# Binder replacements at a helix-and-strand site on RNase P subunit p14

The target was ribonuclease P protein subunit p14 (isoform X2) from the mackerel genus Scomber, and the binder was a helical miniprotein of 68 residues.

Target sequence: MKSDNKKDEPAVFKRVVSKNASPYNYMKVSLVLEDESTRLTAIELKQFIITGLKSLYGEVGAALSFDLLKYDEDTLTAFLRVSSRGLVKLWSSLTLLGFYQNQACAFRVLQVSPFLLALTGNSRDLQLD

Starting binder: DEEYYEIEIESKKLIAKIIDVLPEKQYEFFKSKEFEERLKSNAKEAVKNGISPKEFFKAIYEALKNLQ

Predicted structure:
């Protein structure tokens, strides 16, 4: 944007993990439902979140894109990728979504990082497709 | 620690505001201990990732304006 090489952005590679914020952040989240037997497919989960974003943020939410990178239907655990600018909106939407198909639910944000590997190294639920 | 204390205060304020603006049918969920604990847990995780409580709760408050 206005950040042209004015020294706001020193070029680094090894000694620094990532000083400029990554354009993406990765979230490990789980969905907890009142009825423990309820399952969602990946499509249903993504649609639930998209609908929530639109409901909570209107057209700004509808324009926010995120990717469902990995999802375990048995544990309802998902790995999401979202732009760093959209992270807080996605996070707040997950916090406010409390009903799925007329039953109480809760998203738990388990871990967030600009580096996907940090999530997999910290959790052994590594089953990326 | 002061951020976690702020989370406690802001969570109670948010819940009161939610109840004030939402249909009564949804009150029971937002009054529940489960919602309060999830809200605080998500906010604490956000703080660990550099998102201040003020930024976190401001985004949620803005979302509430669109729940209708």

The target's site comprised helical residues Leu56 and Tyr57, a helical stretch from Leu87 to Leu96, a loop from Leu97 to Phe99, and strand residues between Cys105 and Ser113. All structures and binding outcomes here were predicted by computation, and none was measured. Each round made replacements in the reference, the best binder up to that point, and was compared with it.

## Helix 4 and the edges of the site

Round 1 made I60V in helix 4 and left predicted binding unchanged. Ile60 had rested against the target's Ser92, Thr95 and Leu96. Valine, one carbon shorter, lost Thr95 but kept the others, which apparently sufficed. The starting design remained the reference.

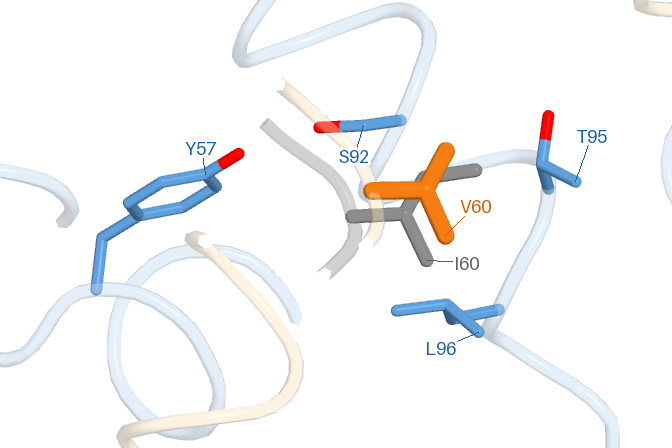
I60V near the target's Ser92, Thr95 and Leu96, with the old side chain in gray, the new one in orange and target residues in blue. Throughout, dashed lines are the polar contacts of just the one model drawn; some don't hold up in repeat predictions, and the text doesn't count them.

Round 2 combined N49G in helix 3 with N66K in helix 4, and predicted affinity decreased. Asn49 had touched the target's Trp91 and Val112, while Asn66 hydrogen-bonded to the backbone of target Leu56. The variant could not be placed reliably. Losing either amide might have mattered, and the pair was dropped.

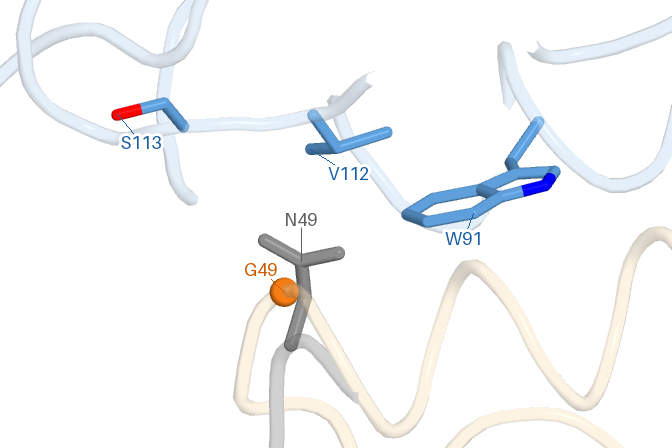
N49G with the target's Trp91, Val112 and Ser113.

In round 3, K25R/F29Y in helix 2 had a neutral predicted effect and was not kept. Neither lysine nor arginine at position 25 engaged the target steadily. Tyr29 lay against the target's Gly98 and Phe99 as phenylalanine had, suggesting that this loop accepted either ring.

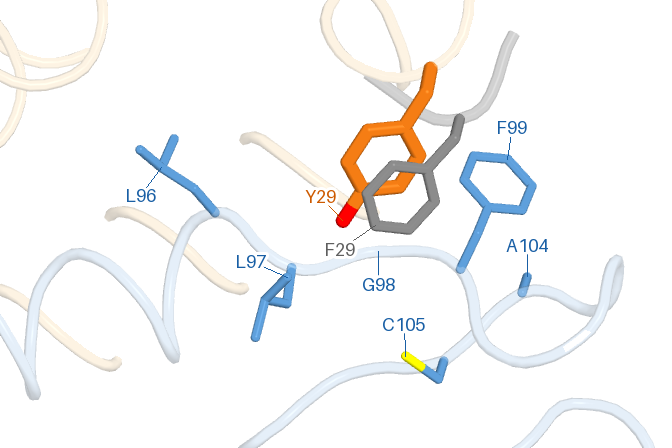
F29Y beside target residues Leu96 to Phe99, Ala104 and Cys105.

Round 4 introduced A59Y in helix 4, with no appreciable change in predicted affinity. The backbone hydrogen bond to target Tyr57 survived, and the new ring reached target Val88. That extra packing brought no evident benefit, so alanine stayed.

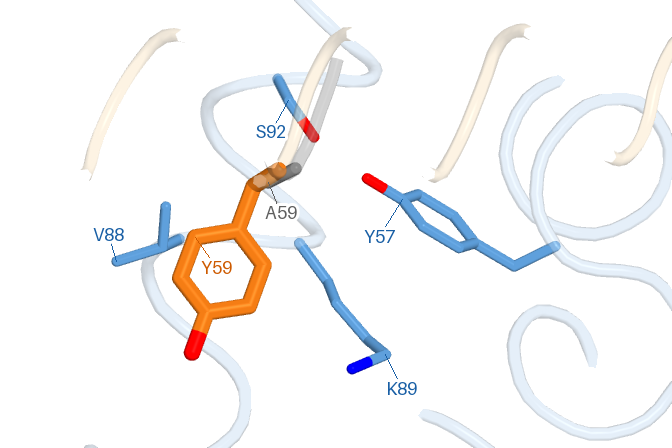
A59Y among the target's Tyr57, Val88, Lys89 and Ser92.

## Helix 3 against Trp91 and the target's strand

Round 5 made N42H/A43G in helix 3, and predicted binding was improved. Asn42 had hydrogen-bonded to the target's Trp91 and Thr95 and to the backbone of Phe107 and Val109. Histidine kept the bonds to Thr95 and Phe107 and packed against Thr95 and Val109. Position 43 had no steady contact before or after.

The binder's Arg38 and Asn49 also gained backbone bonds to target Cys105 and Val112, respectively, although some contacts with target Tyr57, Val88 and Trp91 lapsed. A ring that both packs and hydrogen-bonds plausibly suited this spot, but its contribution was not separated from the glycine's. The pair entered the reference.

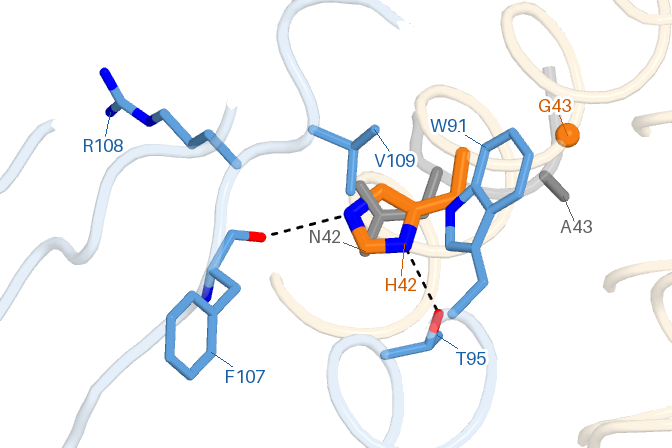
N42H/A43G with the target's Trp91, Thr95 and Phe107 to Val109.

Round 6 tried H42L, which the calculation strongly disfavored. No dependable binding arrangement emerged. Leucine offers bulk but cannot replace histidine's side-chain hydrogen bonds around target Thr95 and Phe107. Since asparagine had also supported an interface, the position probably needed a polar group. His42 was retained.

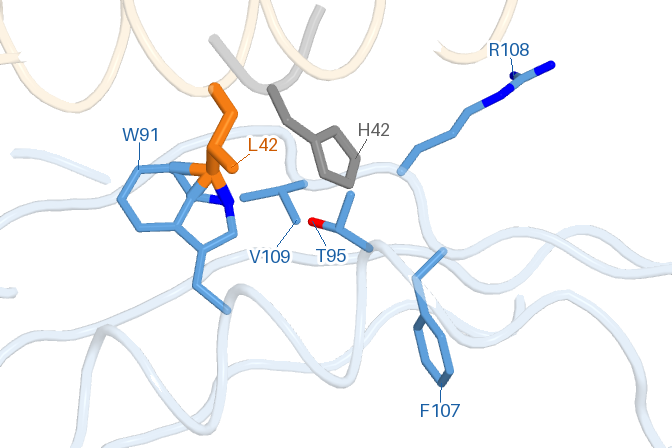
H42L facing the target's Trp91, Thr95, Phe107 and Val109.

In round 7, A46E, a turn further along helix 3, had a large negative predicted effect. Ala46 had sat against target Trp91, whereas the glutamate variant had no well-defined position on the target. A longer, charged side chain likely fitted poorly against the indole ring, and alanine stayed.

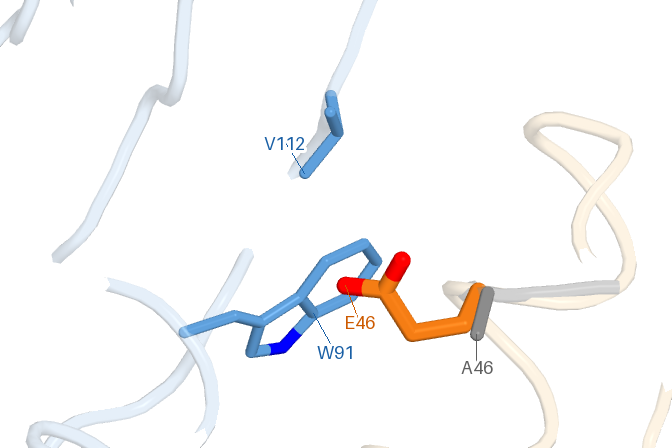
A46E laid onto the earlier design's pose, beside the target's Trp91 and Val112.

## Helix 1, away from the interface

Round 8 made Y5E in helix 1, and predicted affinity increased. Neither residue made steady contact with the target, so the contacts did not explain the gain. Glutamate near a helix's amino terminus can stabilize it, which offered one possible indirect cause. Glu5 was carried forward.

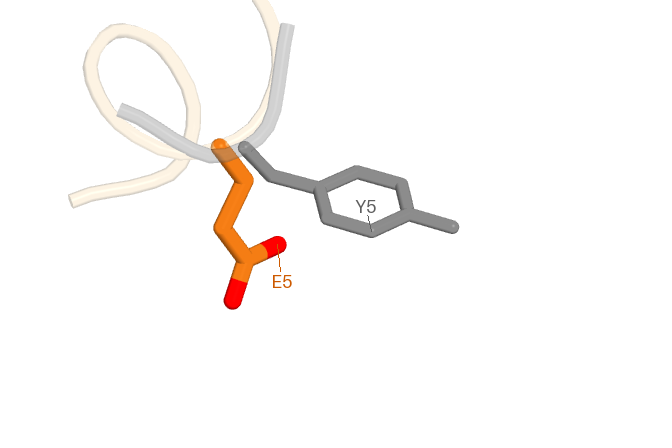
Y5E, with no target residue close enough to be drawn.

## Around the target's Leu96 and the flanks of the site

Round 9 placed A63I in helix 4 and reduced predicted binding. Alanine had touched target Tyr57, and isoleucine additionally reached Leu56, Ser92 and Leu96. Meanwhile, the binder's His42 and Glu45 lost backbone bonds to target Val109 and Val112, respectively. In this background, the added bulk may have shifted the binder off the strand. The reference stood.

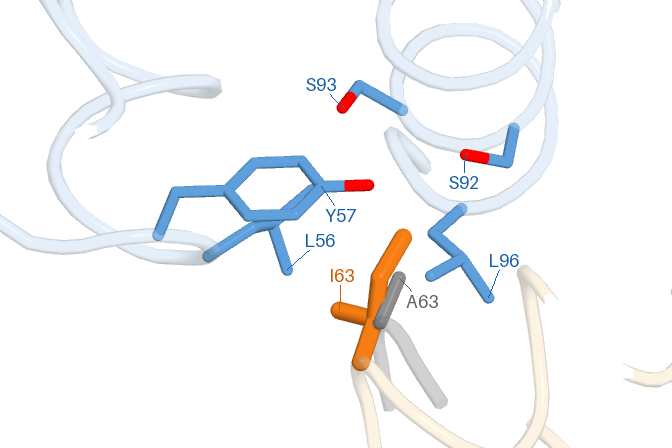
A63I among the target's Leu56, Tyr57, Ser92, Ser93 and Leu96.

Round 10 paired E45H in helix 3 with N66Y in helix 4, and predicted affinity decreased sharply. Glu45 had lain along the target's Trp91, Gln111 and Val112 and bonded to the Val112 backbone, while Asn66 only grazed target Leu56 and Tyr57. The variant's placement was uncertain. Glu45 had more contacts to lose, but either ring could have been responsible, and neither was kept.

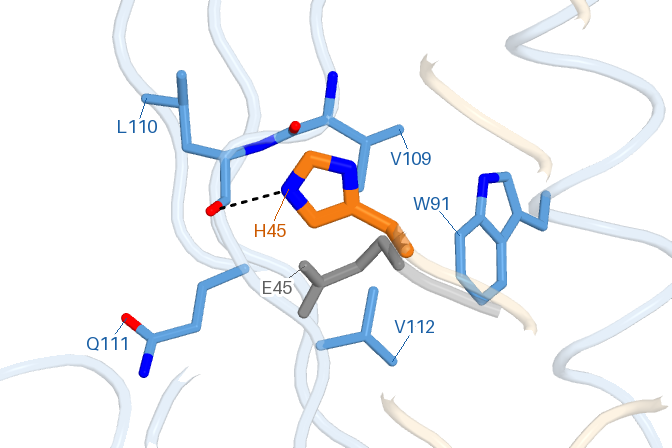
E45H with the target's Trp91 and Val109 to Val112.

In round 11, F30Y in helix 2 was disfavored by the calculation. Phe30 had scarcely reached target Leu96, and tyrosine's hydroxyl allowed a hydrogen bond to that residue's backbone. However, the binder's His42 lost its packing with target Trp91 and its bond to Val109. The new bond apparently did not compensate, and the replacement was set aside.

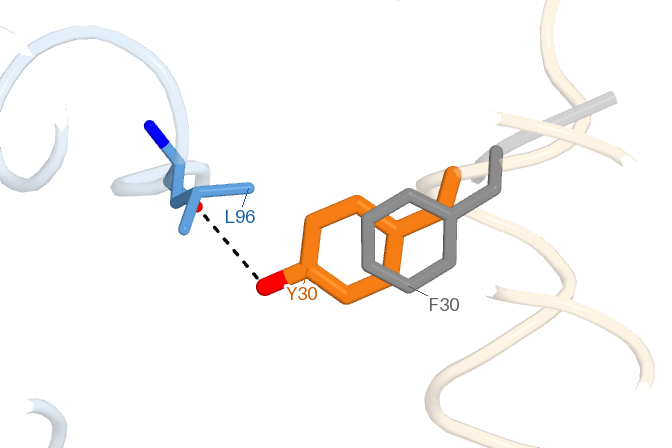
F30Y next to the target's Leu96.

Round 12 tested E55V in helix 4, and predicted binding was essentially unchanged. Neither side chain had a stable target contact, consistent with the charge mattering little here. The binder's His42 lost its bond to target Phe107 without an evident penalty. Glu55 remained.

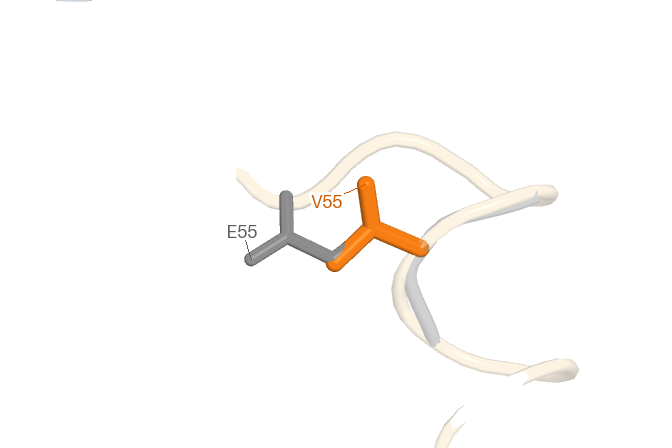
E55V with the old binder laid onto the new pose and no target residue close enough to be drawn.

Round 13 joined A16K in helix 1 to Q26Y/F30Y in helix 2, giving A16K/Q26Y/F30Y, and the predicted effect was positive. Positions 16 and 26 stayed clear of the target. Tyr30 again bonded to the backbone of target Leu96 and now packed against that residue too. The binder's His42 gained a bond to target Trp91, although its bond to Val109 and Glu45's bond to Val112 disappeared.

Because F30Y alone had been disfavored against the same reference, one or both companions evidently made the difference, perhaps by adjusting how the binder's helices sat together. All three were carried forward.

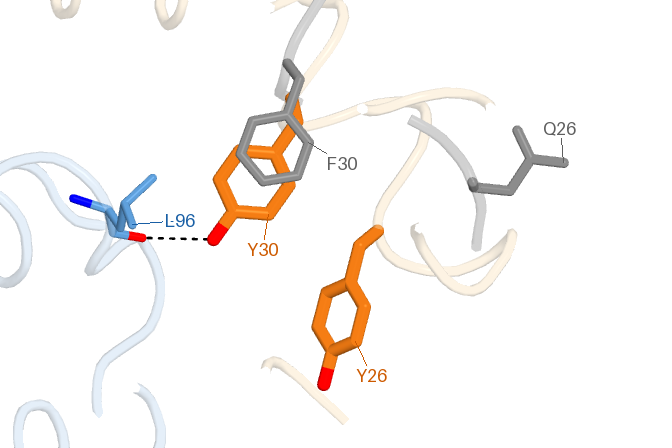
F30Y and Q26Y, shown with the target's Leu96.

## Packing along the target's helices

Round 14 made F56S in helix 4 and L67K in the tail beyond it, and predicted binding was greatly reduced. The binder's Phe56 had packed against target Trp91, a contact serine did not maintain. Position 67 exchanged target Leu56 for Ser55. The binder's His42 also lost contacts with target Thr95, Phe107 and Val109, though Glu45 regained Gln111 and Val112. Removing hydrophobic side chains probably loosened the fit, but their shares were unresolved. Both original residues stayed.

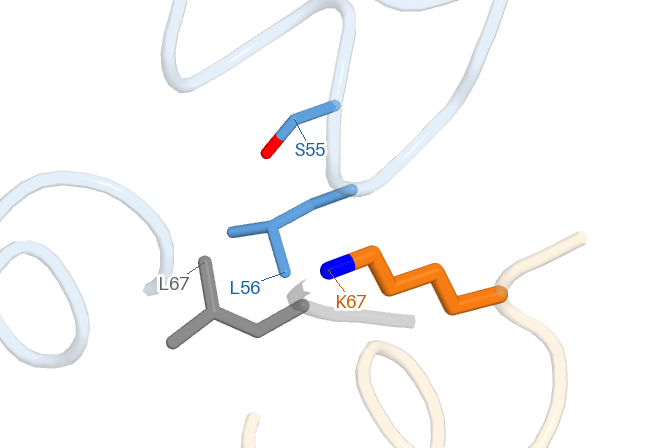
L67K near the target's Ser55 and Leu56, with the old binder laid onto the new pose.

In round 15, E45S/A46G in helix 3 was heavily disfavored by the calculation. Ser45 still touched target Trp91 but no longer reached Val109, and Gly46 only brushed Trp91. The pair thinned the packing over the indole, and glycine may also have weakened the helix. Together with round 7, this suggested that alanine's small nonpolar methyl suited position 46, although A46G was never tested alone. The reference was kept.

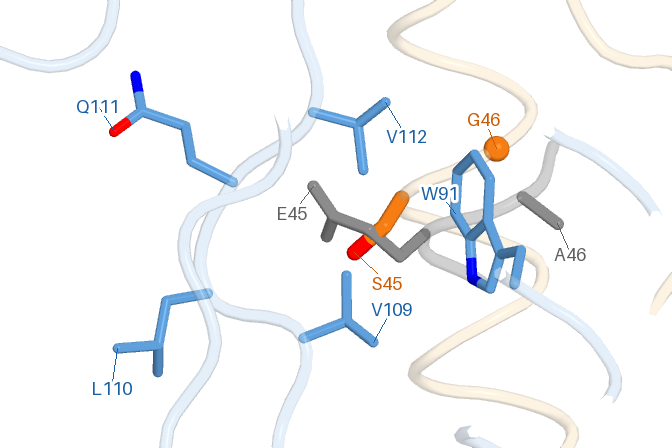
E45S/A46G with the target's Trp91 and Val109 to Val112.

Round 16 combined I7V in helix 1 with A63I in helix 4, and predicted affinity increased. Position 7 had no steady target contact in either form. Ile63 kept alanine's contacts with target Leu56 and Tyr57 and added Leu96, while the binder's Asn66 lost its backbone bond to Leu56.

Unlike in round 9, this reference already lacked the bonds to target Val109 and Val112, so isoleucine may have had less to disturb. Val7 could also have contributed indirectly. The pair became part of the reference.

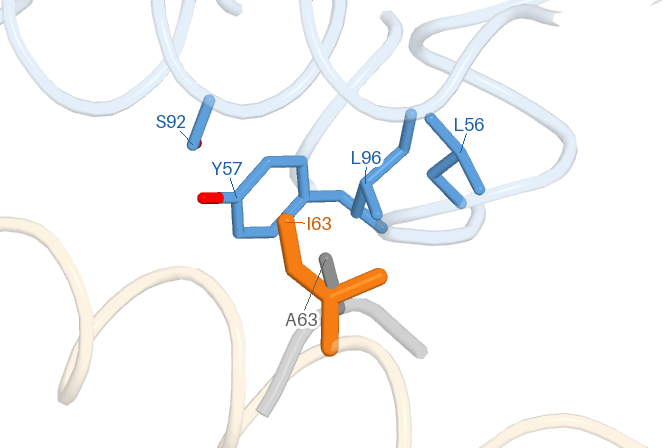
A63I with the target's Leu56, Tyr57, Ser92 and Leu96.

Round 17 made I51L/E55F, in the loop after helix 3 and in helix 4, and the predicted effect was negative. Leu51 touched the target's Val88 and Trp91 as isoleucine had, and Phe55 packed against Val88, which glutamate had hardly reached. These contacts did not account for the decline. The pair was not adopted.

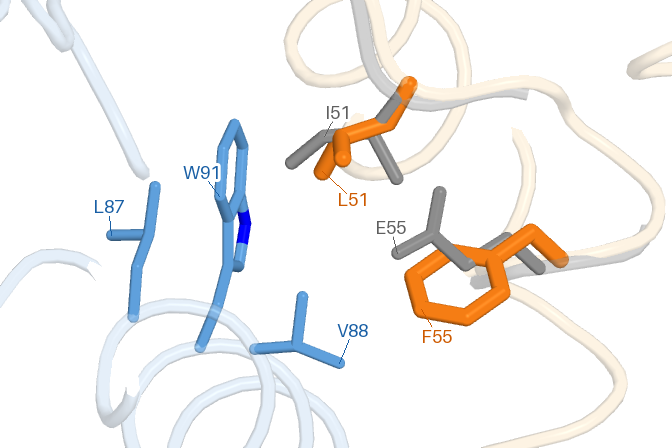
I51L/E55F beside the target's Leu87, Val88 and Trp91.

## The resulting interface

The best design was the reference from round 16, carrying Y5E/I7V/A16K/Q26Y/F30Y/N42H/A43G/A63I. The calculation favored it by a wide margin over the start and placed it confidently on the target.

Final binder: DEEYEEVEIESKKLIKKIIDVLPEKYYEFYKSKEFEERLKSHGKEAVKNGISPKEFFKAIYEILKNLQ

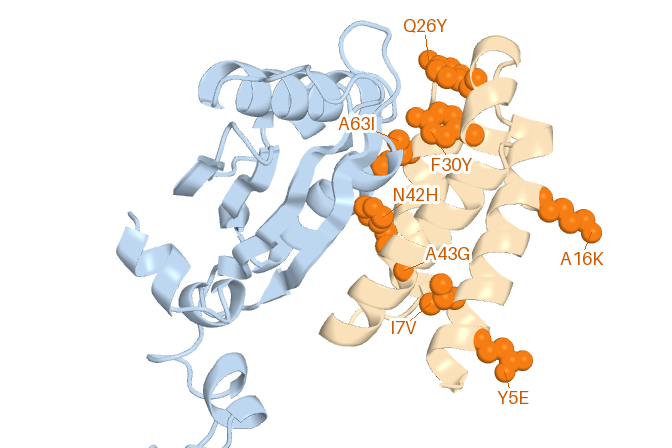
The whole final complex, with the target in pale blue, the binder in pale orange and side chains that differ from the start as orange spheres.

At the center of the site, the predictions favored a polar side chain at binder position 42, where histidine bonded to the target's Trp91, Thr95 and Phe107 backbone. Nearby, the binder's Arg38, which was never varied, bonded to the backbone of target Thr95, Leu97 and Cys105.

Around target Trp91, the predictions favored close packing from the binder's long Glu45, small Ala46, branched Ile51 and aromatic Phe56, with Asn49 against neighboring Val112. Target Leu96 was met by the largely hydrophobic side chains of binder Tyr30, Phe35, Ile60, Ile63 and Leu64, with Ile63 extending to target Leu56 and Tyr57. Binder position 60 also tolerated valine, and position 29 took either phenylalanine or tyrosine against the target's loop.

The predictions argued against leucine at binder position 42, glutamate at 46, and combinations that stripped the packing from target Trp91. Extra aromatic contact with target Val88 brought no predicted gain. Tyr30 and Ile63 were favored only in combination with other replacements, so an added contact was best judged together with its effect on the rest of the interface.